The starting design is a nanobody (VHH) modelled against a DUF2116 family Zn-ribbon domain-containing protein from Bacteroidota. It lies across the target's strands and adjoining loops, using all three CDRs and part of its framework.

Target sequence: MDKRKCKICSKQVVGRNDKLFCSVKCKNYYHVNLRKVTNSHVKELDNILHRNRSILLEVLGKRKGQITVQRVVLEKKNFTFKYHTHLHVNSKGKTYHYVYDFAWMEFSNDEILIIRKEK

Starting nanobody: EVQLVESGGRLVRTGGSLRLSCAASGSVSKILIVGWFRQAPGKEREVVALIRASDGSAWHADFVKGRFTISRDNAKNTVYLQMNSLKPEDTAVYYCAALEEDDFDWYWGQGTQVTVSS

Structure prediction before any mutation:
Amino acid sequence: MDKRKCKICSKQVVGRNDKLFCSVKCKNYYHVNLRKVTNSHVKELDNILHRNRSILLEVLGKRKGQITVQRVVLEKKNFTFKYHTHLHVNSKGKTYHYVYDFAWMEFSNDEILIIRKEK
Amino acid sequence: EVQLVESGGRLVRTGGSLRLSCAASGSVSKILIVGWFRQAPGKEREVVALIRASDGSAWHADFVKGRFTISRDNAKNTVYLQMNSLKPEDTAVYYCAALEEDDFDWYWGQGTQVTVSS
Repeated sequence: MDKRKCKICSKQVVGRNDKLFCSVKCKNYYHVNLRKVTNSHVKELDNILHRNRSILLEVLGKRKGQITVQRVVLEKKNFTFKYHTHLHVNSKGKTYHYVYDFAWMEFSNDEILIIRKEK
Repeated sequence: EVQLVESGGRLVRTGGSLRLSCAASGSVSKILIVGWFRQAPGKEREVVALIRASDGSAWHADFVKGRFTISRDNAKNTVYLQMNSLKPEDTAVYYCAALEEDDFDWYWGQGTQVTVSS
């Protein structure tokens, strides 16, 4: 009969049938690694969103509450248009894209309105 | 709701000046941005200038930079567009618009005609 092996270190596991790890150390390693995998995916999305926010802040400038720029200005800075923290659709069906405290929307003629919302 | 009434559009010669006014009434405390837009015959409406209601921060489109100035008078709930060095290509219907905060609803005036002759 095959002996049960620890899922982390492959040492023999002795005890209850539901025991998966030879030690608390290996059990903790497994759960820490699961959290790290989850956190790496969260960090990847956060990096994209933080970069988008930094681009919007750079284009707007610190003293301004709003600006309109041509779409190509954001394209040249590698702004990722499909990533946002949330969306708002107004009563006329217009979509405003939030990147944290920023909102942006498309006007006609490939212009983008950028608004920094204050608390 | 917000109501906007534009005034001041008229015929003016190339190089002339004109001041447009936009009087706001109704739920004016909810206005985030007031803007001037224009639409020439056969063209899409385009943004000319924006001003933030809370602090007066202004933005002007490049094609009017140095010639047009948006400003406000909070006591009168009125936004202005000072138009200098007018050109025939500035001929359009000029619209005032207000962006309501929270829901981002735009409210539009009826427009005022500006005509710039040679």

All structures and binding effects described here are computed predictions, not measurements. Residues are numbered sequentially along each chain, without an antibody numbering scheme.

In CDR2, R52 and S57 hydrogen-bond to the target's backbone around G65, while L50 and W59 rest on target Q66, I67 and T68. CDR1 places I33 against target Q66 and I115. In CDR3, D103 through W106 meet the target around H88, S91 and Y96. Framework residues F37 and V47 cover target F107. This design is the first running best.

## Trial 1: D105→Q

In CDR3, binder D105 hydrogen-bonds to both the backbone and the side chain of target S91. The edit substitutes glutamine, which is longer and neutral.

The result is a large predicted loss, and the variant cannot be placed on the target with confidence. A short carboxylate probably suits this loop because its two oxygens can accept closely spaced hydrogen bonds.

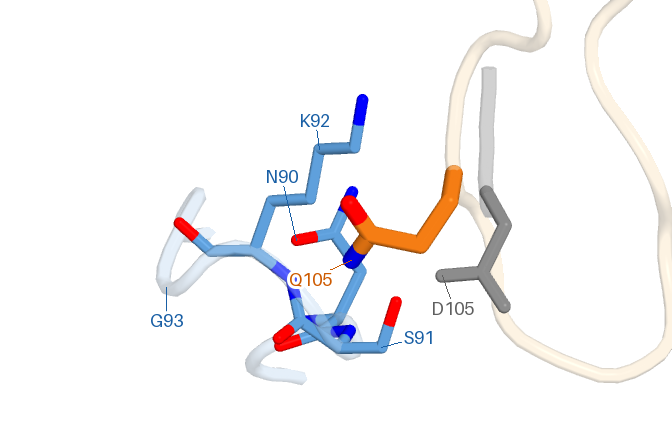
D105→Q laid onto the earlier design's pose, with the old side chain gray, the new one orange, and target N90, S91, K92 and G93 blue. Each close-up shows one of several predicted models, with close polar atoms joined by dashes; some don't hold up in repeat predictions, and the text doesn't count them.

## Trial 2: R52→K

Binder R52 lies against target G65 and hydrogen-bonds to the backbones of G65 and R116. Lysine keeps the positive charge but ends in a single amine.

The edit is predicted to weaken binding, and no reliable pose emerges. Charge alone seems insufficient: arginine's broad guanidinium group can bridge two separate stretches of backbone, which is harder for an amine.

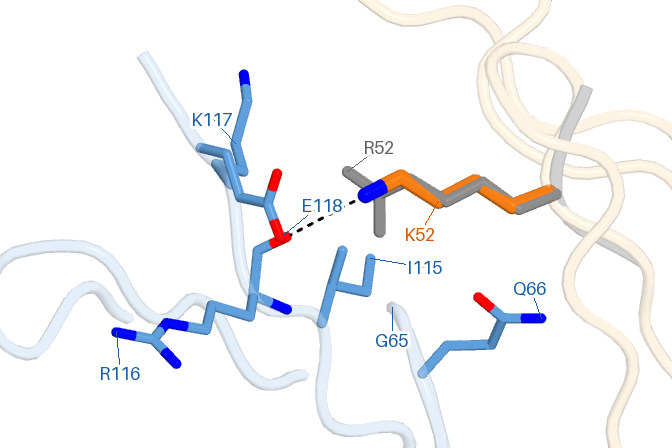
R52→K beside target G65, Q66 and I115 through E118.

## Trial 3: R52→W

The same arginine, linking target G65 and R116, now becomes tryptophan.

This variant is far inferior by the score, and its position on the target is uncertain. The rigid indole has only one hydrogen-bond donor and no charge, so its bulk is unlikely to compensate for the arginine's bridge.

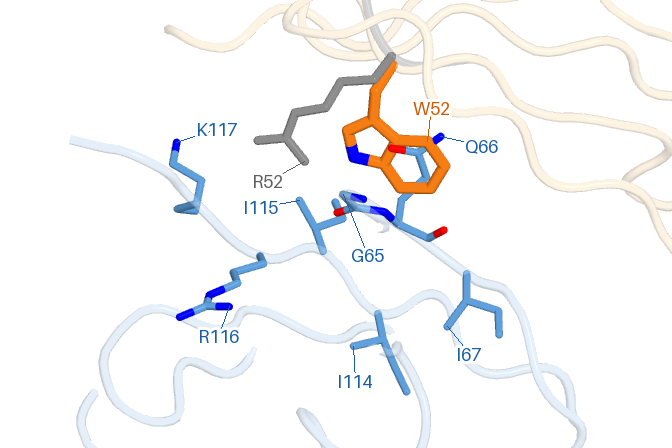
R52→W superimposed on the earlier pose, near target G65, Q66, I115 and R116.

## Trial 4: F104→I

Binder F104 nestles among target H88, Y96, Y98, A103 and K117, while its backbone hydrogen-bonds to N90 and Y96. Isoleucine is also hydrophobic, but smaller and branched.

Binding is predicted to diminish sharply, with no dependable pose to inspect. A flat ring probably fills this largely aromatic site in a way that an aliphatic side chain cannot.

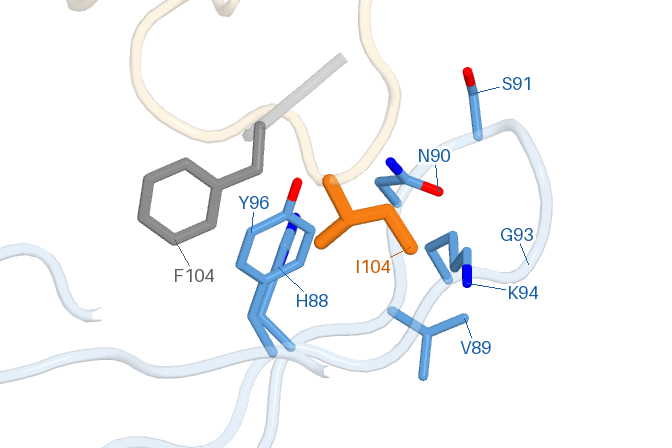
F104→I laid onto the earlier pose, with target H88, N90 and Y96.

## Trial 5: F104→P

Proline replaces the same phenylalanine, which engages the target's H88 to Y98 region through both ring and backbone.

A large predicted loss follows, and the model settles on no convincing arrangement. Proline removes the aromatic ring and the backbone NH while restricting the loop's shape, and any of these could contribute.

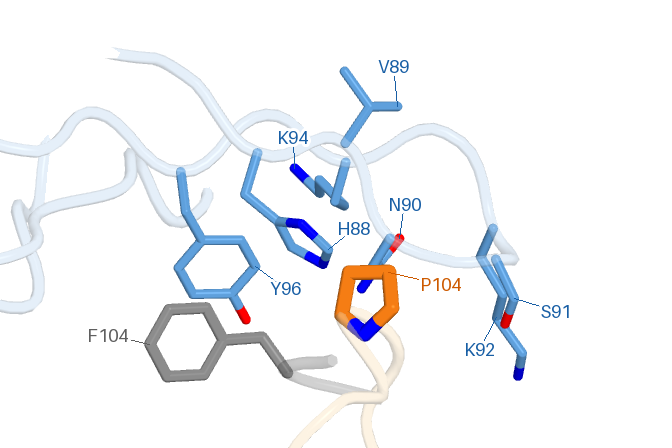
F104→P overlaid on the earlier pose, near target H88, N90, S91 and Y96.

## Trial 6: I51→T

Binder I51, in CDR2, only grazes target Q66. Threonine is smaller and more polar, with the same branching at the β-carbon.

Predicted binding is essentially unchanged, and the starting design remains the running best. T51 still grazes Q66, although the backbone hydrogen bond from binder S57 to that residue disappears. The side chain at position 51 appears to contribute little directly to the interface.

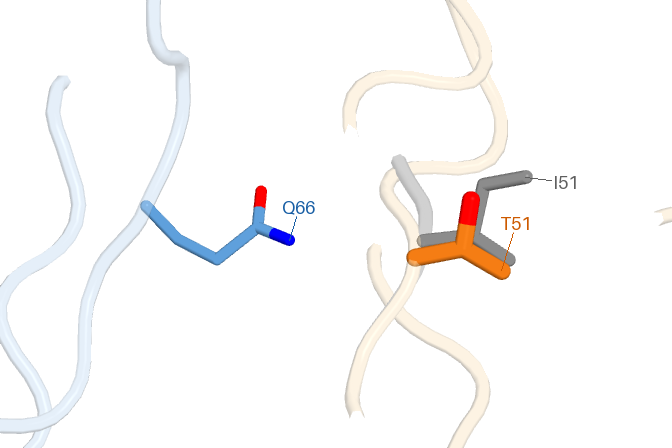
I51→T next to target Q66.

## Trial 7: D105→L

Leucine takes the place of binder D105, the hydrogen-bond partner of target S91. The two side chains branch alike, but leucine is nonpolar.

The edit is predicted to weaken binding greatly and yields no trustworthy pose. Leucine's side chain cannot accept hydrogen bonds. Together with the glutamine result, this suggests that the site needs both aspartate's short reach and its polar end.

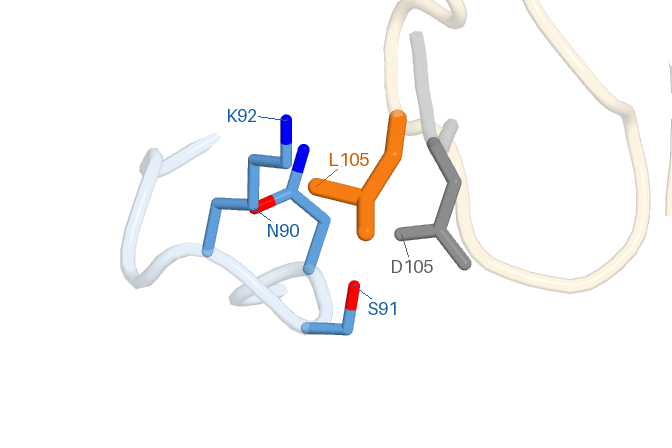
D105→L placed on the earlier pose, beside target N90, S91 and K92.

## Trial 8: F104→V

Binder F104, whose neighbours include target H88, Y96 and Y98, is shortened to valine.

By the score, the variant is far inferior to the running best. Its placement is too uncertain to assign contacts, but valine reaches even less far than isoleucine and presumably leaves the ring's site unfilled.

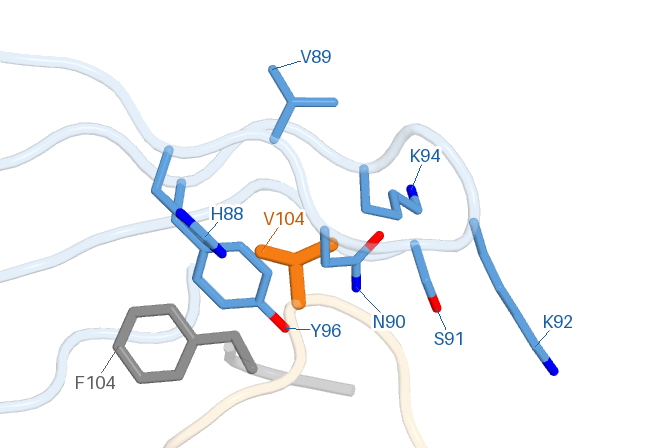
F104→V laid onto the earlier pose, with target H88, N90 and Y96.

## Trial 9: D55→S

In CDR2, binder D55 sits close to target E118, and both are negatively charged. Serine is small, polar and neutral.

The edit brings a predicted gain and is carried forward in the new running best. S55 makes no persistent contact with the target, so the likely benefit is relief from repulsion. An edit can help without forming a contact of its own.

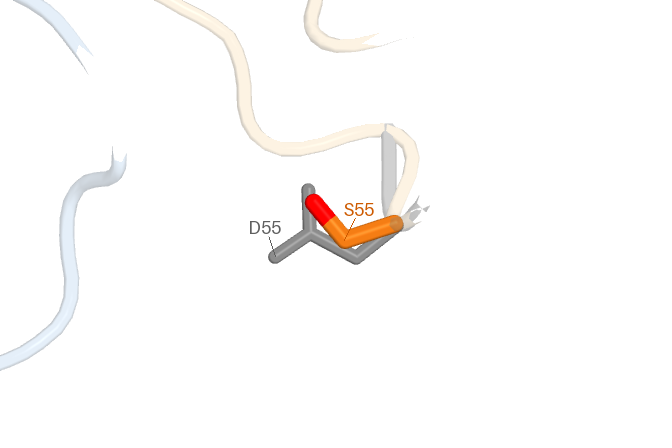
D55→S, with no target residue close enough to be drawn.

## Trial 10: I51→L

With S55 in place, binder I51, at the margin of target Q66, becomes its isomer leucine.

This is predicted to diminish binding. L51 still only brushes Q66, and binder L32 gains contact with target I115, so the contacts do not explain the loss. Since threonine is tolerated, β-branching may help to hold CDR2 in shape.

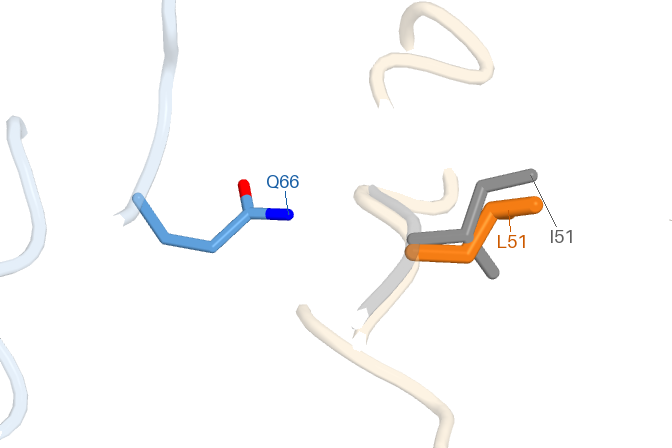
I51→L next to target Q66.

## Trial 11: S57→Y

Binder S57 hydrogen-bonds through its backbone to target Q66. Tyrosine puts a large ring at this CDR2 position.

The outcome is a predicted loss. Y57 keeps the backbone bond and adds packing against target G65 and Q66, so more contact is not automatically better. A small side chain may simply fit more comfortably beside this target loop.

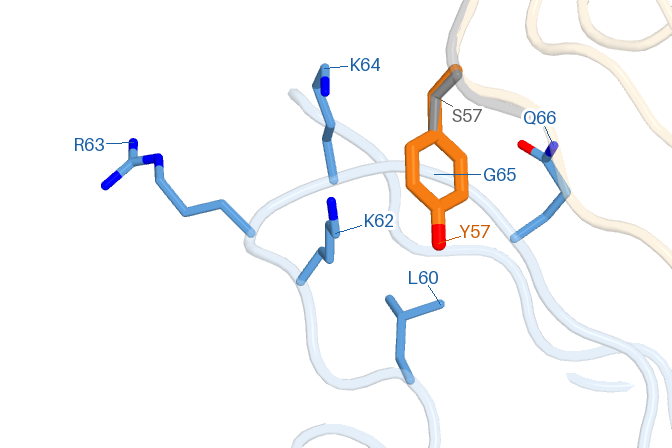
S57→Y beside target L60 and K62 through Q66.

## Trial 12: L50→F

Binder L50, in CDR2, rests against target Q66. Phenylalanine offers a larger, stiffer hydrophobic surface.

Binding is predicted to weaken substantially. F50 retains Q66 and reaches target L113, but hydrogen bonds present in the running best vanish: those from binder E44 and R45 to target N109, and from binder S54 to target E118. The ring may shift the nanobody enough to disturb contacts elsewhere.

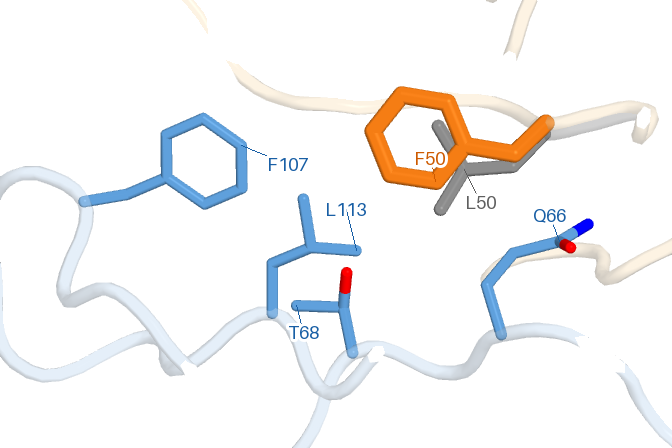
L50→F among target Q66, T68, F107 and L113.

## Trial 13: R52→K

Lysine again replaces binder R52, now in the design carrying S55, where the arginine still bridges target G65 and R116.

This time the predicted loss is large, and again the pose is unresolved. Removing the nearby negative charge does not appear to relax the need for arginine's geometry.

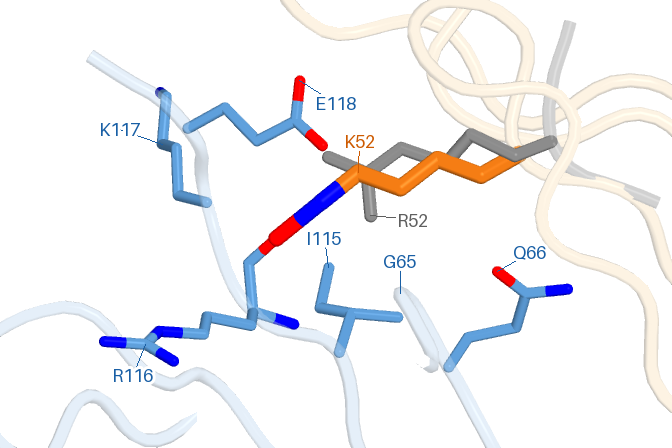
R52→K near target G65, Q66, R116 and E118.

## Trial 14: E101→D

In CDR3, binder E101 makes only glancing contact with target K117. Aspartate keeps the charge on a side chain one methylene shorter.

The edit is predicted to boost binding and joins S55 in the running best. D101 forms a salt bridge with K117, as does its binder neighbour D102. Hydrogen bonds from binder R45 to target N109 and from binder S54 to target E118 are lost. The shorter acid probably lets both carboxylates gather around the lysine, outweighing those losses.

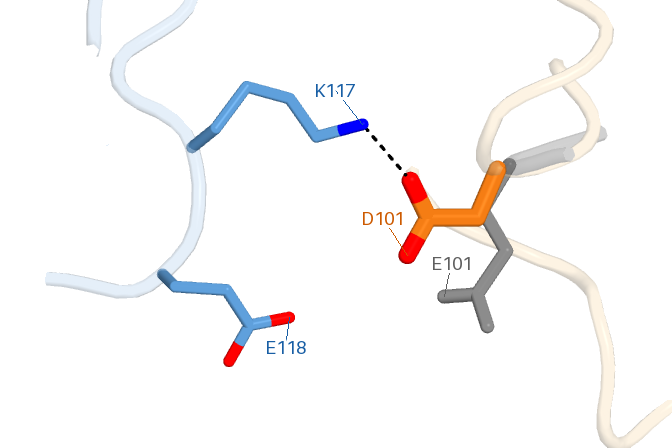
E101→D beside target K117 and E118.

## Trial 15: F104→Y

In the running best, binder F104 contacts target H88, Y96, Y98 and A103, with a backbone hydrogen bond to N90. Tyrosine adds a hydroxyl to the ring.

The variant is markedly inferior by the score. Y104 keeps those contacts, presses against target K117 and hydrogen-bonds to Y98 and K117, but binder D102 loses its salt bridge. The hydroxyl may compete for the lysine, or cost more to bury than its bonds repay.

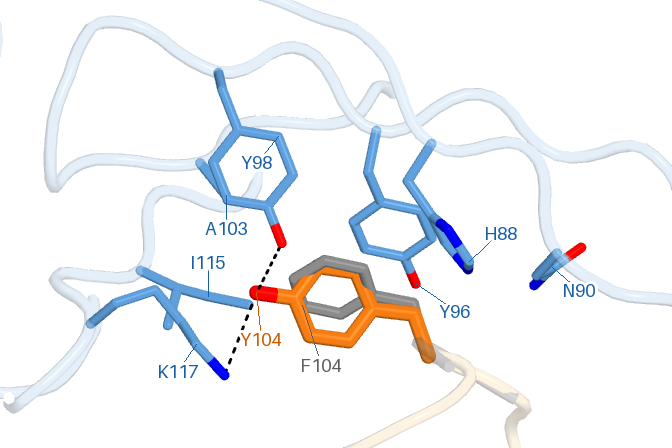
F104→Y among target H88, Y96, Y98, A103 and K117.

## Trial 16: L99→V

Binder L99, in CDR3, lightly touches target Y96, L113 and I115. Valine is shorter and branches closer to the backbone.

The edit is predicted to diminish binding severely. V99 retains only the light touch on Y96. Binder W106 gains contact with target L113 and binder S54 regains its bond to target E118, but the bridge from binder D102 to target K117 breaks. Leucine may fill space that supports CDR3, despite its faint direct contacts.

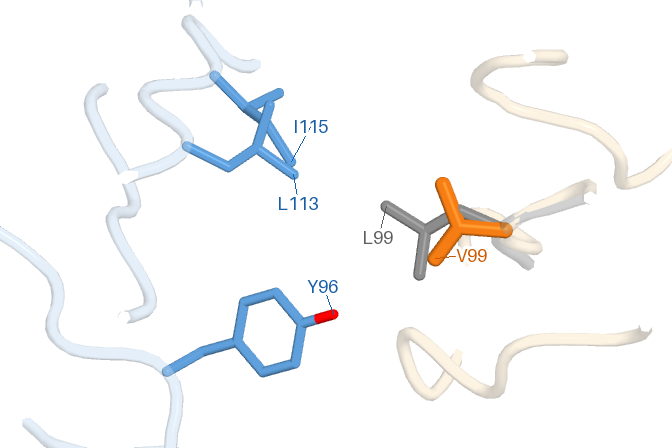
L99→V near target Y96, L113 and I115.

## Trial 17: R52→S

Binder R52, still bonded to the backbones of target G65 and R116, is cut back to serine.

A large predicted loss results. S52 merely skims target Q66, and although binder F104 gains contact with target K117, binder D102 loses its salt bridge there. Serine is presumably too short to span the gap that arginine bridges.

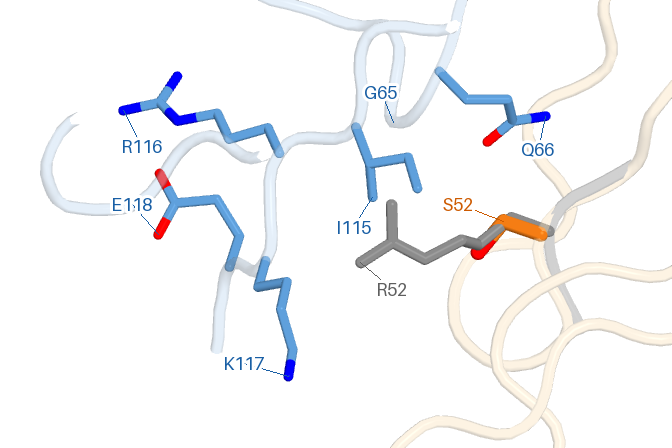
R52→S beside target G65, Q66, R116 and K117.

## The overall best

The best design carries D55→S and E101→D. It is far superior to the start by the score, and its interface is predicted with moderate confidence.

Final nanobody: EVQLVESGGRLVRTGGSLRLSCAASGSVSKILIVGWFRQAPGKEREVVALIRASSGSAWHADFVKGRFTISRDNAKNTVYLQMNSLKPEDTAVYYCAALEDDDFDWYWGQGTQVTVSS

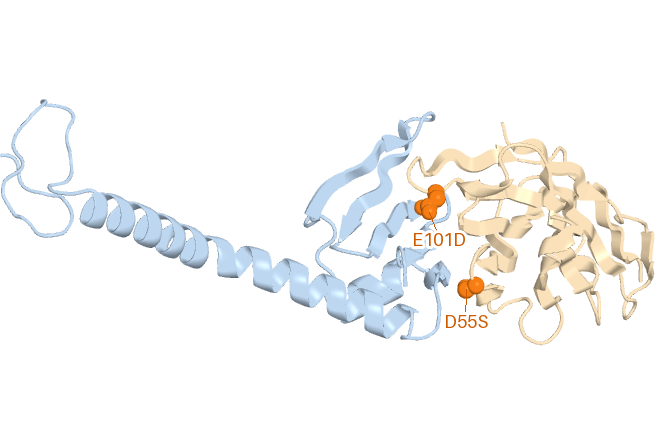
The final complex, with the target pale blue, the binder pale orange, and the changed side chains S55 and D101 as orange spheres.

## What this target wants

The predictions favor three anchors on the binder: arginine at 52 to bridge the backbones of target G65 and R116, phenylalanine at 104 among target H88, Y96 and Y98, and aspartate at 105 against target S91. Every replacement tried at these positions is predicted to weaken binding, including conservative ones.

Around the anchors, they favor charges suited to the target's adjacent K117 and E118: aspartates at binder 101 and 102 to pair with the lysine, and a neutral residue such as serine at 55 near the glutamate. They also favor leucine at binder 50 and 99, a β-branched residue at 51 and a small one at 57. The binder features to avoid, by these predictions, are an acid at 55, a shortened side chain at 99, aromatic bulk at 50 or 57, and a hydroxyl on the ring at 104, even where such changes add contacts.